Biochemist: The target is a DUF5615 domain-containing protein from Gammaproteobacteria, with this sequence: MLLIDENLSYKLAARLNNDFQDTVAVARLPSLGEGAPDTAVWEYAKEHGLTLLTKDKDFVDYWKRFGPPPKVIRLEIGNSRLQASEALVRNNKNLIFQFINTPQQGLLFLNGG

The starting antibody Fv is: VH: EVQLVESGGGLVQPGKSLKLSCEASGFSVRFNFMHWVRQAPGRGLESVAYIYPLESKTKYADAVKGRFTVSRDNAKNLLFLQMNILKSEDTAMYYCARLFDSPGYWGQGTMVTVSS VL: DIQMTQSPSSLPASLGDRVTINCQASQDIGDELNWYQQKPGKAPKLLIYYADSLEDGVPSRFSGSGSGRDSSFTISSLESEDIGSYYCQQVDPDSSTFGPGTKLEIK

The two are predicted to dock like this:
């Protein structure tokens, strides 16, 4: 189950649902919503067993300091369009599922190459 | 492979209660906005109630507020609509739906008739 | 709650026509609007989400546009299977309101 951080388009959850059912955007959650601090997003993902999908390097720092859970997928994609983010995630579908299901893995980097 | 199957409709008298159920397969009700939408015979669609993903927040149409309760059982993947103090204007086909997202999914509906 | 209106309420059209249905919200809803088709006797079906995004498996003759208060839905060339009712829906997580519907008929 993916939690889509605010630095990604909220439309990304809808576009990914064919491949990653049960994707939720931070902006659509009552206890978080728009402008939620990174600490709240981190604790929410931890509490609900969600894997965080983000472009934000700060969550890599959170992973380094606090460890999993939650698992973090960091998209290393700069000023990218929605279609590029969608394609990056879809092209790595099997890797992402393997990552989510491997207990010892807590951080995954995906890049455009 | 996704299915939404409503059940529990029927003929009831005004003032009585009825509980609708919806079984979801192919996705989890826990992680999705889950909706009840109704359509009176010959009329348009009306949003009745929905429940937020992961949390217990719910929303209701003004016409049913205080009488209807939406809930879910995440372990059984079920959505419910408890309908209390039924009125003749509640007569409609009731659809279970996953809305606010793509793909959008609808059940085939269950008919509720409120009549003396 | 947000009020939604649609125009026209009934639309007779000929095969091959370009058909446009309009939807208006009582306030700015951005692109948070969906379009549904309901064929007679069937459950509704999502066609367009977030104003202009085409649902998978929906023919390319269907399209949507708009932002703010005004949105439109277009069938570029009407086919006989397009008979039915069409609904817009405001889809803000805090509010969900359907438009009153447009009945599309082949004349």
């Amino acid at each position: 189950m993916l939690l889509i951080d605010e630095n990604l388009s909220y439309k990304l959850a809808a576009r990914l649902n064919n491949d990653f059912q049960d994707t939720v955007a931070v902006a659509r959650l009552p206890s978080l919503g728009e402008g939620a601090p990174d600490t709240a997003v981190w604790e929410y993902a931890k509490e609900h067993g969600l894997t965080l999908l983000t472009k934000d390097k700060d969550f890599v720092d959170y992973w380094k300091r606090f460890g999993p859970p939650p698992k973090v997928i960091r998209l290393e994609i700069g000023n990218s369009r929605l279609q590029a983010s969608e394609a990056l995630v879809r092209n790595n579908k099997n890797l992402i599922f393997q990552f989510i299901n491997t207990p010892q893995q807590g951080l995954l980097f995906l890049n455009g190459g | 492979e996704v299915q939404l199957v409503e059940s529990g409709g029927g003929l009831v008298q005004p003032g009585k209660s009825l509980k609708l159920s919806c079984e979801a397969s192919g996705f989890s009700v826990r992680f999705n906005f889950m909706h009840w939408v109704r359509q009176a015979p010959g009329r348009g669609l009306e949003s009745v109630a929905y429940i937020y993903p992961l949390e217990s927040k719910t929303k209701y149409a003004d016409a049913v507020k205080g009488r209807f309760t939406v809930s879910r059982d995440n372990a059984k993947n079920l959505l419910f609509l408890q309908m209390n103090i039924l009125k003749s204007e509640d007569t409609a086909m009731y659809y279970c739906a996953r809305l606010f997202d793509s793909p959008g999914y609808w059940g085939q509906g269950t008919m509720v008739t409120v009549s003396s | 709650d947000i009020q939604m209106t649609q125009s026209p309420s009934s639309l007779p059209a000929s095969l091959g026509d370009r058909v446009t249905i309009n939807c208006q919200a009582s306030q700015d809803i951005g692109d948070e609007l969906n379009w549904y088709q309901q064929k007679p006797g069937k459950a509704p079906k999502l066609l367009i989400y977030y104003a202009d995004s085409l649902e998978d498996g929906v023919p390319s003759r269907f399209s949507g546009s708009g932002s703010g208060r005004d949105s439109s839905f277009t069938i570029s060339s009407l086919e006989s299977e397009d008979i039915g009712s069409y609904y817009c829906q405001q889809v803000d997580p805090d509010s969900s309101t359907f438009g009153p519907g447009t009945k599309l008929e082949i004349k």

Structural biologist: Every structure here, and every gain, loss or lack of effect, is a computational estimate rather than a measurement.

Biochemist: Numbering each chain sequentially, the first step is VH P53D in CDR-H2. What happens?

Structural biologist: The design is predicted to bind more weakly. The proline rests against target V24, while the aspartate finds no stable partner. VH F31 and L54 also leave V24, and VH R30 loses its hydrogen bond to the target H48 backbone. New contacts with target Q21 and L29 do not compensate. A charge probably suits this nonpolar patch poorly, and the loop may miss the proline's rigidity.

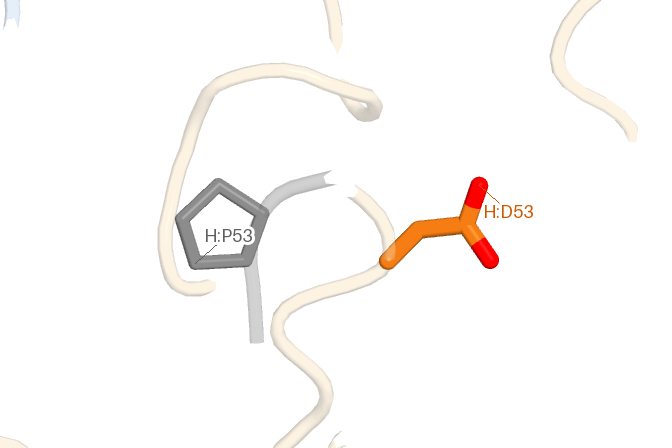
VH P53D, with the old side chain in gray laid onto the new pose and the new one in orange; target residues, blue in these close-ups, are too distant to appear here. Here and below, any dashes link polar atoms that lie close in one sampled model; only those that persist from model to model count as bonds in the text.

Biochemist: What about VH F33W together with VH K57Y?

Structural biologist: The modelled interface deteriorates sharply. In the parent sequence, VH F33 in CDR-H1 lies against target R28, and VH K57 in CDR-H2 against target P30. With both changes, no reliable complex emerges. The larger rings may crowd these sites, but neither can be singled out.

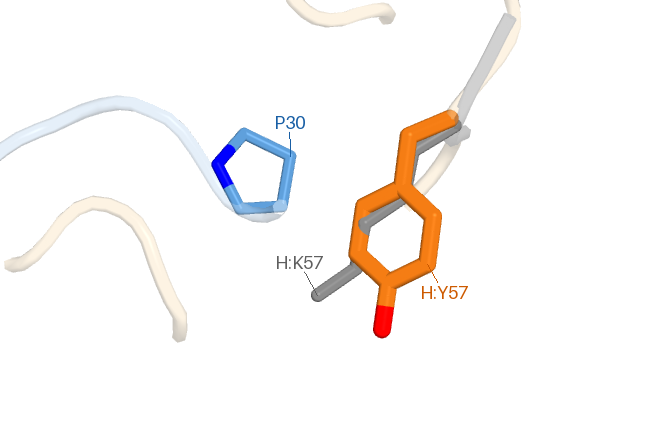
VH K57Y beside target P30.

Biochemist: And VH F31W with VL Y50F?

Structural biologist: That pair is predicted to bind much more weakly. VH F31 normally nestles among target M1, D22, V24 and L50, while VL Y50 in CDR-L2 covers target K11 and A14. The variant's placement is too uncertain to read contacts from. Tryptophan could be too bulky for its site, though this step cannot separate the two changes.

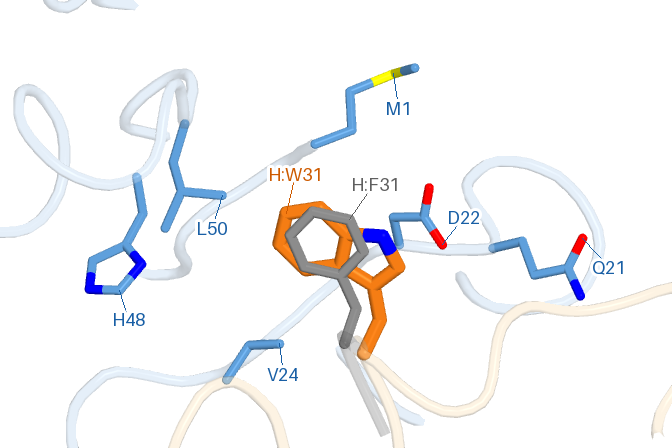
VH F31W among target M1, Q21, D22, V24, H48 and L50.

Biochemist: How does VH F33V do alone?

Structural biologist: The modelled interface deteriorates severely, leaving no trustworthy binding arrangement. Phenylalanine offers target R28 a broad, flat face of the kind arginine often lies against. Valine is also hydrophobic, but presumably too short and branched to replace it.

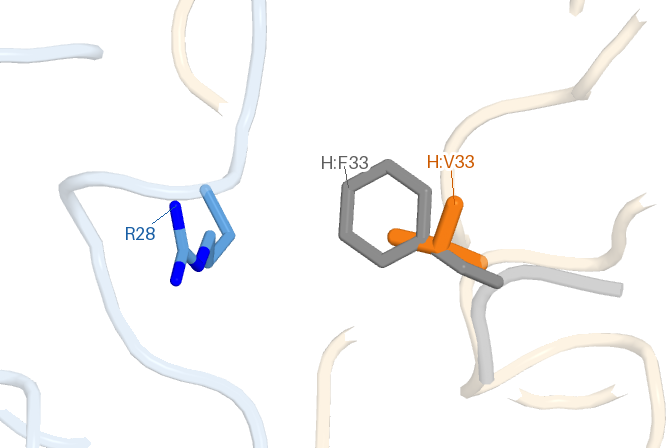
VH F33V beside target R28.

Biochemist: The next step is VH E55I, in CDR-H2.

Structural biologist: Predicted binding is far weaker. The glutamate touches target P30 and Y44, and hydrogen bonds to Y44 and to both the side chain and backbone of target S31. Isoleucine's side chain cannot make such bonds, which likely explains why the Fv no longer settles convincingly on the target.

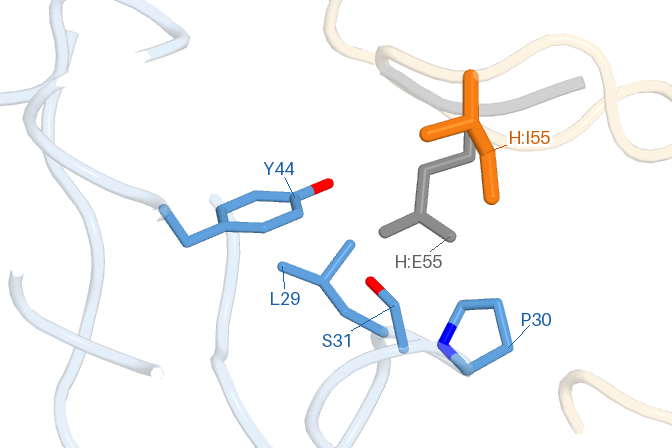
VH E55I with target L29, P30, S31 and Y44.

Biochemist: What does VH F33Y do?

Structural biologist: It is predicted to bind more weakly. Tyrosine hydrogen bonds to the backbone of target R28 in place of phenylalanine's snug contact. R28 also swaps its salt bridge with VH D101 for one with VL E32. I infer that the hydroxyl disturbs how the arginine sits, costing more than the new bond returns.

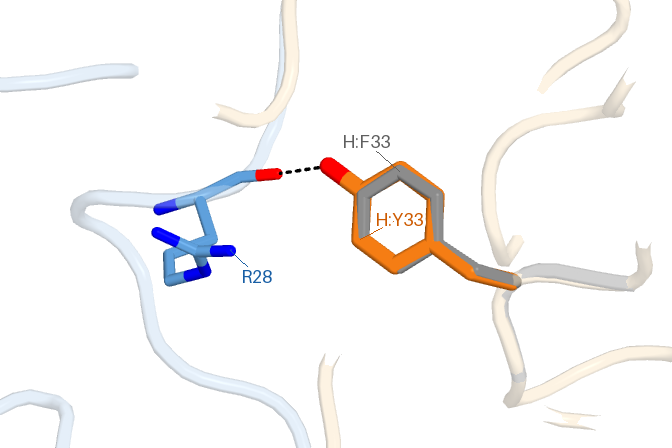
VH F33Y beside target R28.

Biochemist: And VH Y52F, in CDR-H2?

Structural biologist: The modelled interface is about as good as before. Either ring sits against target P30, so the hydroxyl seems dispensable. Elsewhere, VL Y50 gains a hydrogen bond to target R28, and VH P103 slips off target N18. The parent sequence keeps its tyrosine.

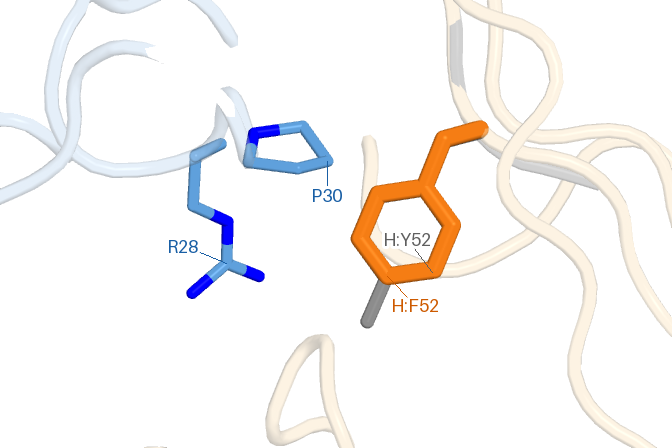
VH Y52F near target R28 and P30.

Biochemist: What comes of combining VH F33Y with VH L54F?

Structural biologist: A large deterioration in the modelled interface. The original VH F33 meets target R28, and VH L54 fits between target V24, Y44 and H48, but the variant has no dependable placement. Since VH F33Y alone does less harm, the phenylalanine at 54 probably adds to it, perhaps by overfilling the leucine's space.

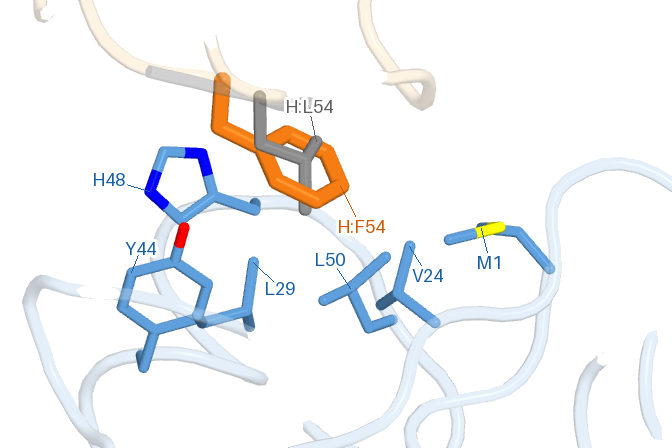
VH L54F among target M1, V24, L29, Y44, H48 and L50.

Biochemist: How about VH Y52D with VL Y49T?

Structural biologist: They are predicted to bind far more weakly together. Two rings disappear, VH Y52 from target P30 and the framework residue VL Y49 from target A14, and the complex becomes uncertain. Small polar residues would cover those nonpolar surfaces less well, but I cannot divide the blame.

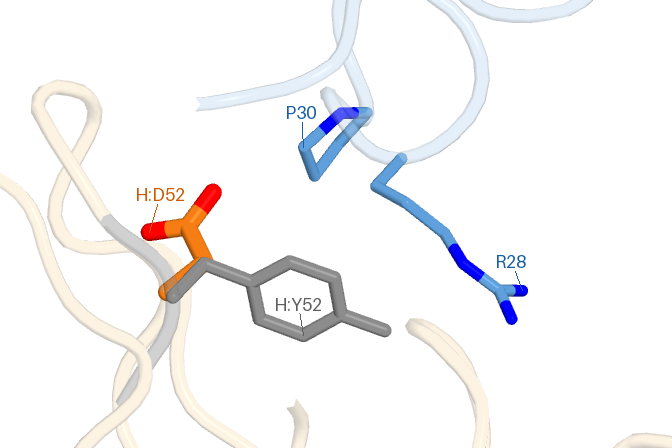
VH Y52D near target R28 and P30.

Biochemist: What does VL Y50F do by itself?

Structural biologist: The modelled interface improves, and this becomes the parent sequence. The ring keeps target K11 and A14 and adds Y10, so it may settle against this helix better without the hydroxyl. VH E55 also reaches target L29, while VH S102 loses a backbone hydrogen bond to target N17. This points to VH F31W as the likely trouble in the earlier pair.

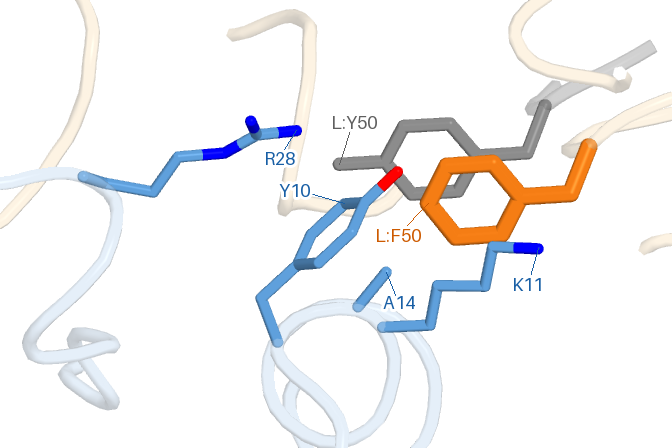
VL Y50F with target Y10, K11, A14 and R28.

Biochemist: Next come VH G26N and VL F50D.

Structural biologist: This design is predicted to bind much more weakly. In CDR-H1, the asparagine makes a backbone hydrogen bond to target Q21, which glycine only grazes. But the VL aspartate retains just target K11, giving up Y10 and A14. VH S28 and N32 also lose hydrogen bonds to target D22, and VH L54 leaves target V24. Losing the ring is a plausible cause, though replacing glycine could also distort CDR-H1.

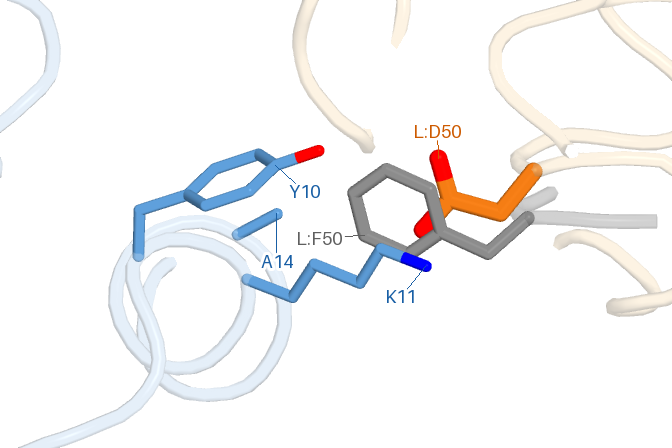
VL F50D beside target Y10, K11 and A14.

Biochemist: And VL S53F, in CDR-L2?

Structural biologist: Predicted binding is essentially unchanged, so the serine stays. Phenylalanine leans on target R15, which serine hardly reaches, and hydrogen bonds form from VL Y49 to R15 and from VH D101 to target N17. However, VH D101 loses its salt bridge to target R28, VH P53 leaves target V24, and VH E55 leaves target L29. Gains and losses appear to cancel.

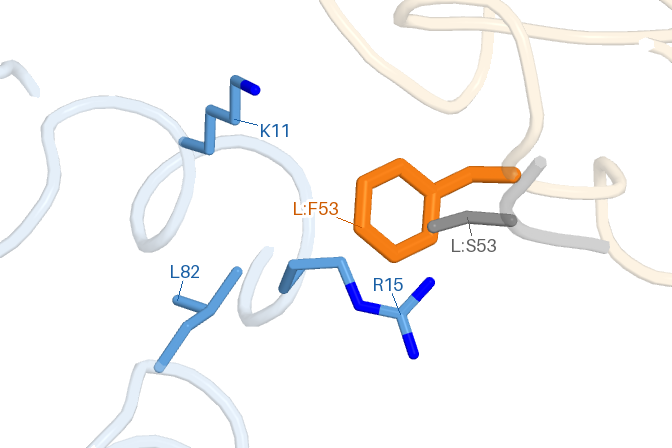
VL S53F near target K11, R15 and L82.

Biochemist: What is the result for VH F31M?

Structural biologist: It is predicted to bind more tightly and is carried forward. Methionine keeps target M1, D22 and L50 but lets go of V24. VL E32 gains a salt bridge to target R28, while VH L54 loses target V24 and VH E55 loses target L29. The contacts alone do not explain the gain, but a flexible hydrophobic chain may fit here more easily than a rigid ring.

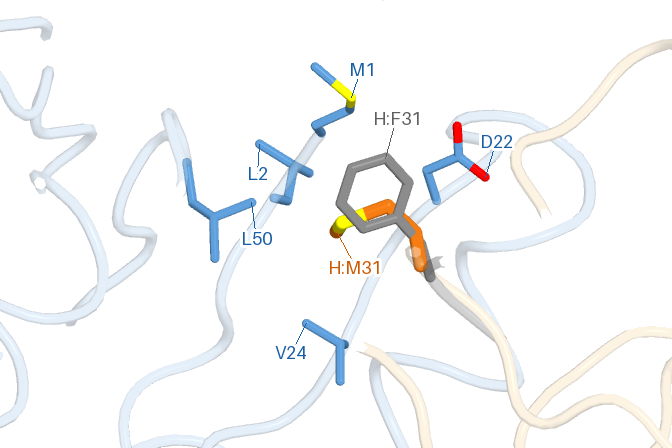
VH F31M among target M1, L2, D22, V24 and L50.

Biochemist: Now VH R98E with VH P103I, both in CDR-H3.

Structural biologist: Here the modelled interface deteriorates. The arginine's hydrogen bond to target Q21 goes, and glutamate merely brushes target N17. Isoleucine touches target N17 and N18 just as proline does. The lost bond, the reversed charge or a looser loop could each contribute.

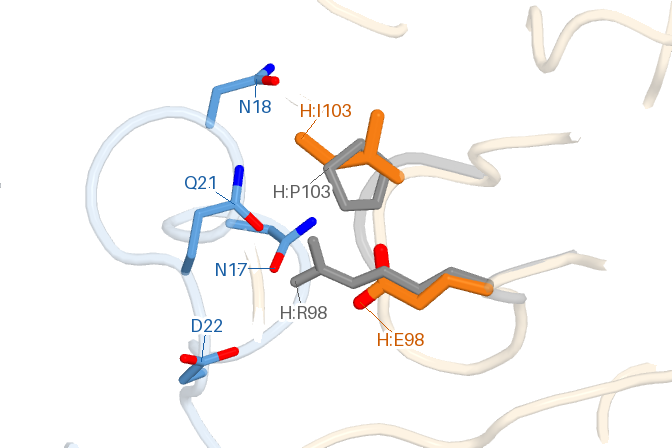
VH P103I and VH R98E with target N17, N18, Q21 and D22.

Biochemist: What about VH S102G with VL Y49E?

Structural biologist: The pair is predicted to bind more tightly, and both changes enter the parent sequence. In CDR-H3, glycine only skims target A14 and N17, as serine does. The VL glutamate gives up tyrosine's close contact with target A14 and R15. Meanwhile VH D101 moves against A14, VH Y105 hydrogen bonds to target Q21, and VH E55 regains target L29. Lost are the hydrogen bonds from VH R98 to Q21 and VL S53 to R15, and the VL E32 salt bridge to target R28. Smaller side chains may let CDR-H3 settle better, but neither change can claim the credit alone.

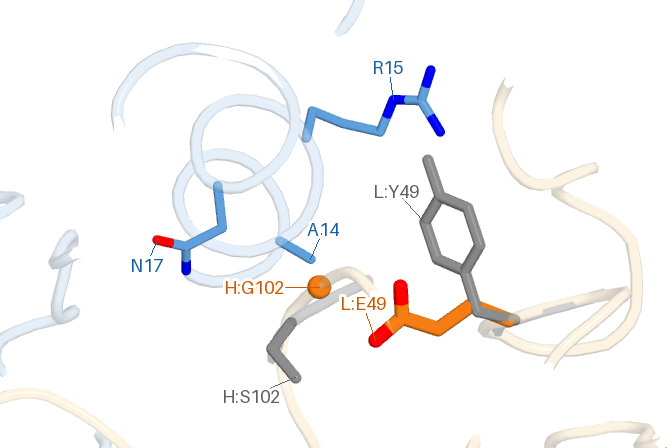
VL Y49E and VH S102G near target A14, R15 and N17.

Biochemist: How does VH R98F fare?

Structural biologist: Weaker binding is predicted. Both side chains have only marginal contact with target N17, yet VH Y105 loses its bond to target Q21, VH P103 leaves target N18, and VH E55 leaves target L29. The arginine may act indirectly by supporting CDR-H3, which would also fit the decline when glutamate replaces it.

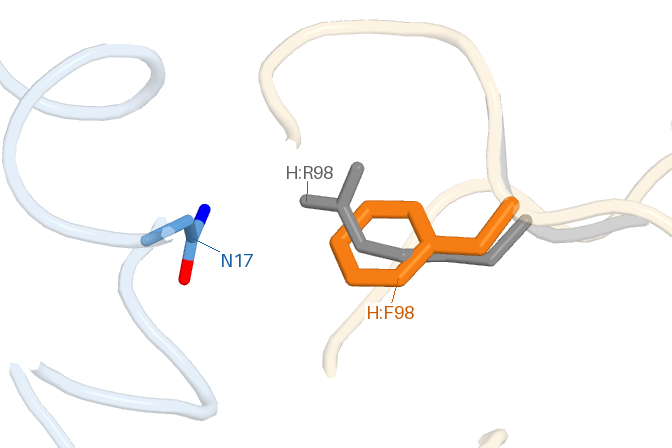
VH R98F beside target N17.

Biochemist: And VH L54H with VH P103K?

Structural biologist: The modelled interface deteriorates greatly, with no credible docked arrangement. In the parent sequence, the leucine sits among target V24, L29, Y44 and H48, and the proline against target N17 and N18. A polar ring may suit the first site poorly, and a long charged chain the second, but the effects are not separable.

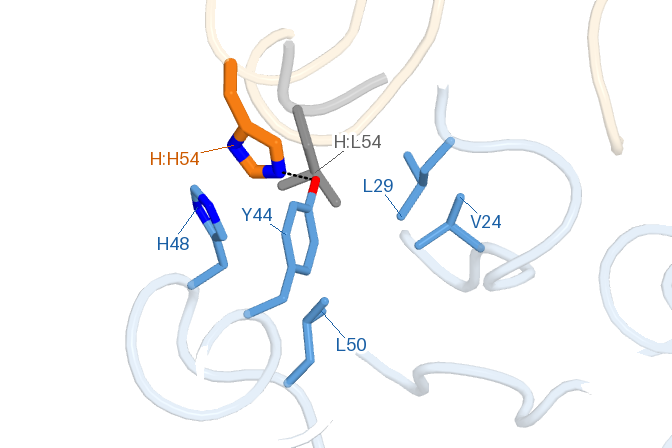
VH L54H among target V24, L29, Y44, H48 and L50.

Biochemist: What happens with VH K57L?

Structural biologist: Predicted binding stays about level, and the lysine remains. Leucine touches target P30 as lysine does, though VH E55 loses its own contact with P30. The hydrocarbon part of the side chain seems to matter more than the charge.

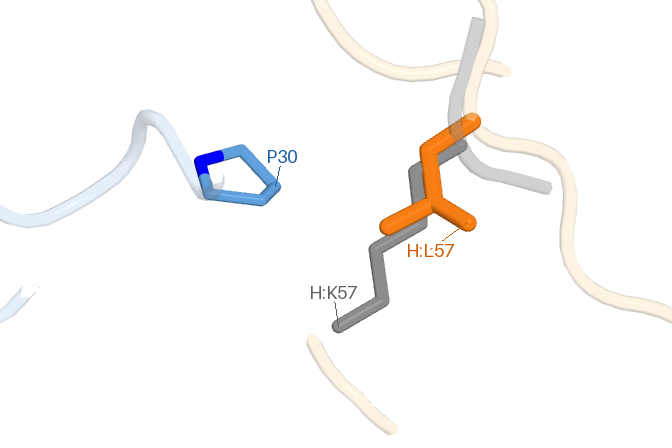
VH K57L beside target P30.

Biochemist: Which design is best overall?

Structural biologist: The one carrying VH F31M, VH S102G, VL Y49E and VL Y50F. It is predicted to bind much more tightly than the start, and its interface is modelled with confidence. Its sequence is: VH: EVQLVESGGGLVQPGKSLKLSCEASGFSVRMNFMHWVRQAPGRGLESVAYIYPLESKTKYADAVKGRFTVSRDNAKNLLFLQMNILKSEDTAMYYCARLFDGPGYWGQGTMVTVSS VL: DIQMTQSPSSLPASLGDRVTINCQASQDIGDELNWYQQKPGKAPKLLIEFADSLEDGVPSRFSGSGSGRDSSFTISSLESEDIGSYYCQQVDPDSSTFGPGTKLEIK

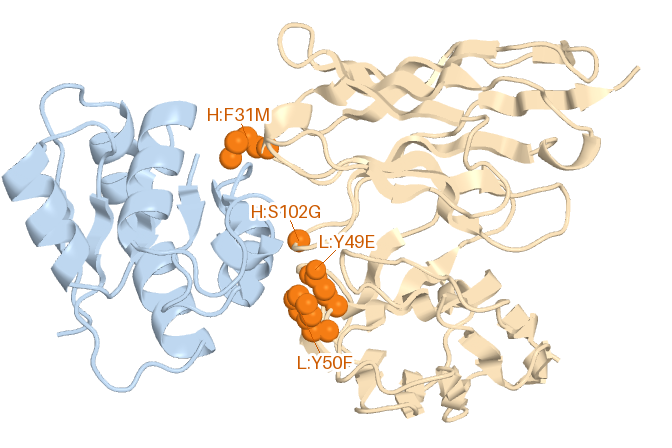
The whole final complex, with the target in pale blue, the binder in pale orange and the side chains that differ from the start as orange spheres.

Biochemist: So what does this target want from a binder?

Structural biologist: The predictions favor nonpolar side chains of moderate size on the patch around target M1, V24, Y44 and L50: methionine at VH 31, proline at VH 53 and leucine at VH 54. Beside them, VH E55 supplies hydrogen bonds to target S31 and Y44, while VH S28 and N32 hold target D22. Plain phenyl rings are preferred at VH 33, against target R28, and at VL 50, against target Y10, K11 and A14. Acidic VH D101 and VL D31 pair with target R28 and K11. VH 98 is best left as arginine, and VH G102 with VL E49 is favored as a pair.

There is latitude next to target P30, where VH 52 accepts either tyrosine or phenylalanine and VH 57 either lysine or leucine, and also at VL 53. The predictions argue against a charge at VH 53, a hydrophobic replacement for VH E55, and shrinking or hydroxylating VH F33. Tryptophan at VH 31 or 33, rings at VH 54, and aspartate at VH 52 or VL 50 also look unfavorable, though that evidence comes only from paired changes.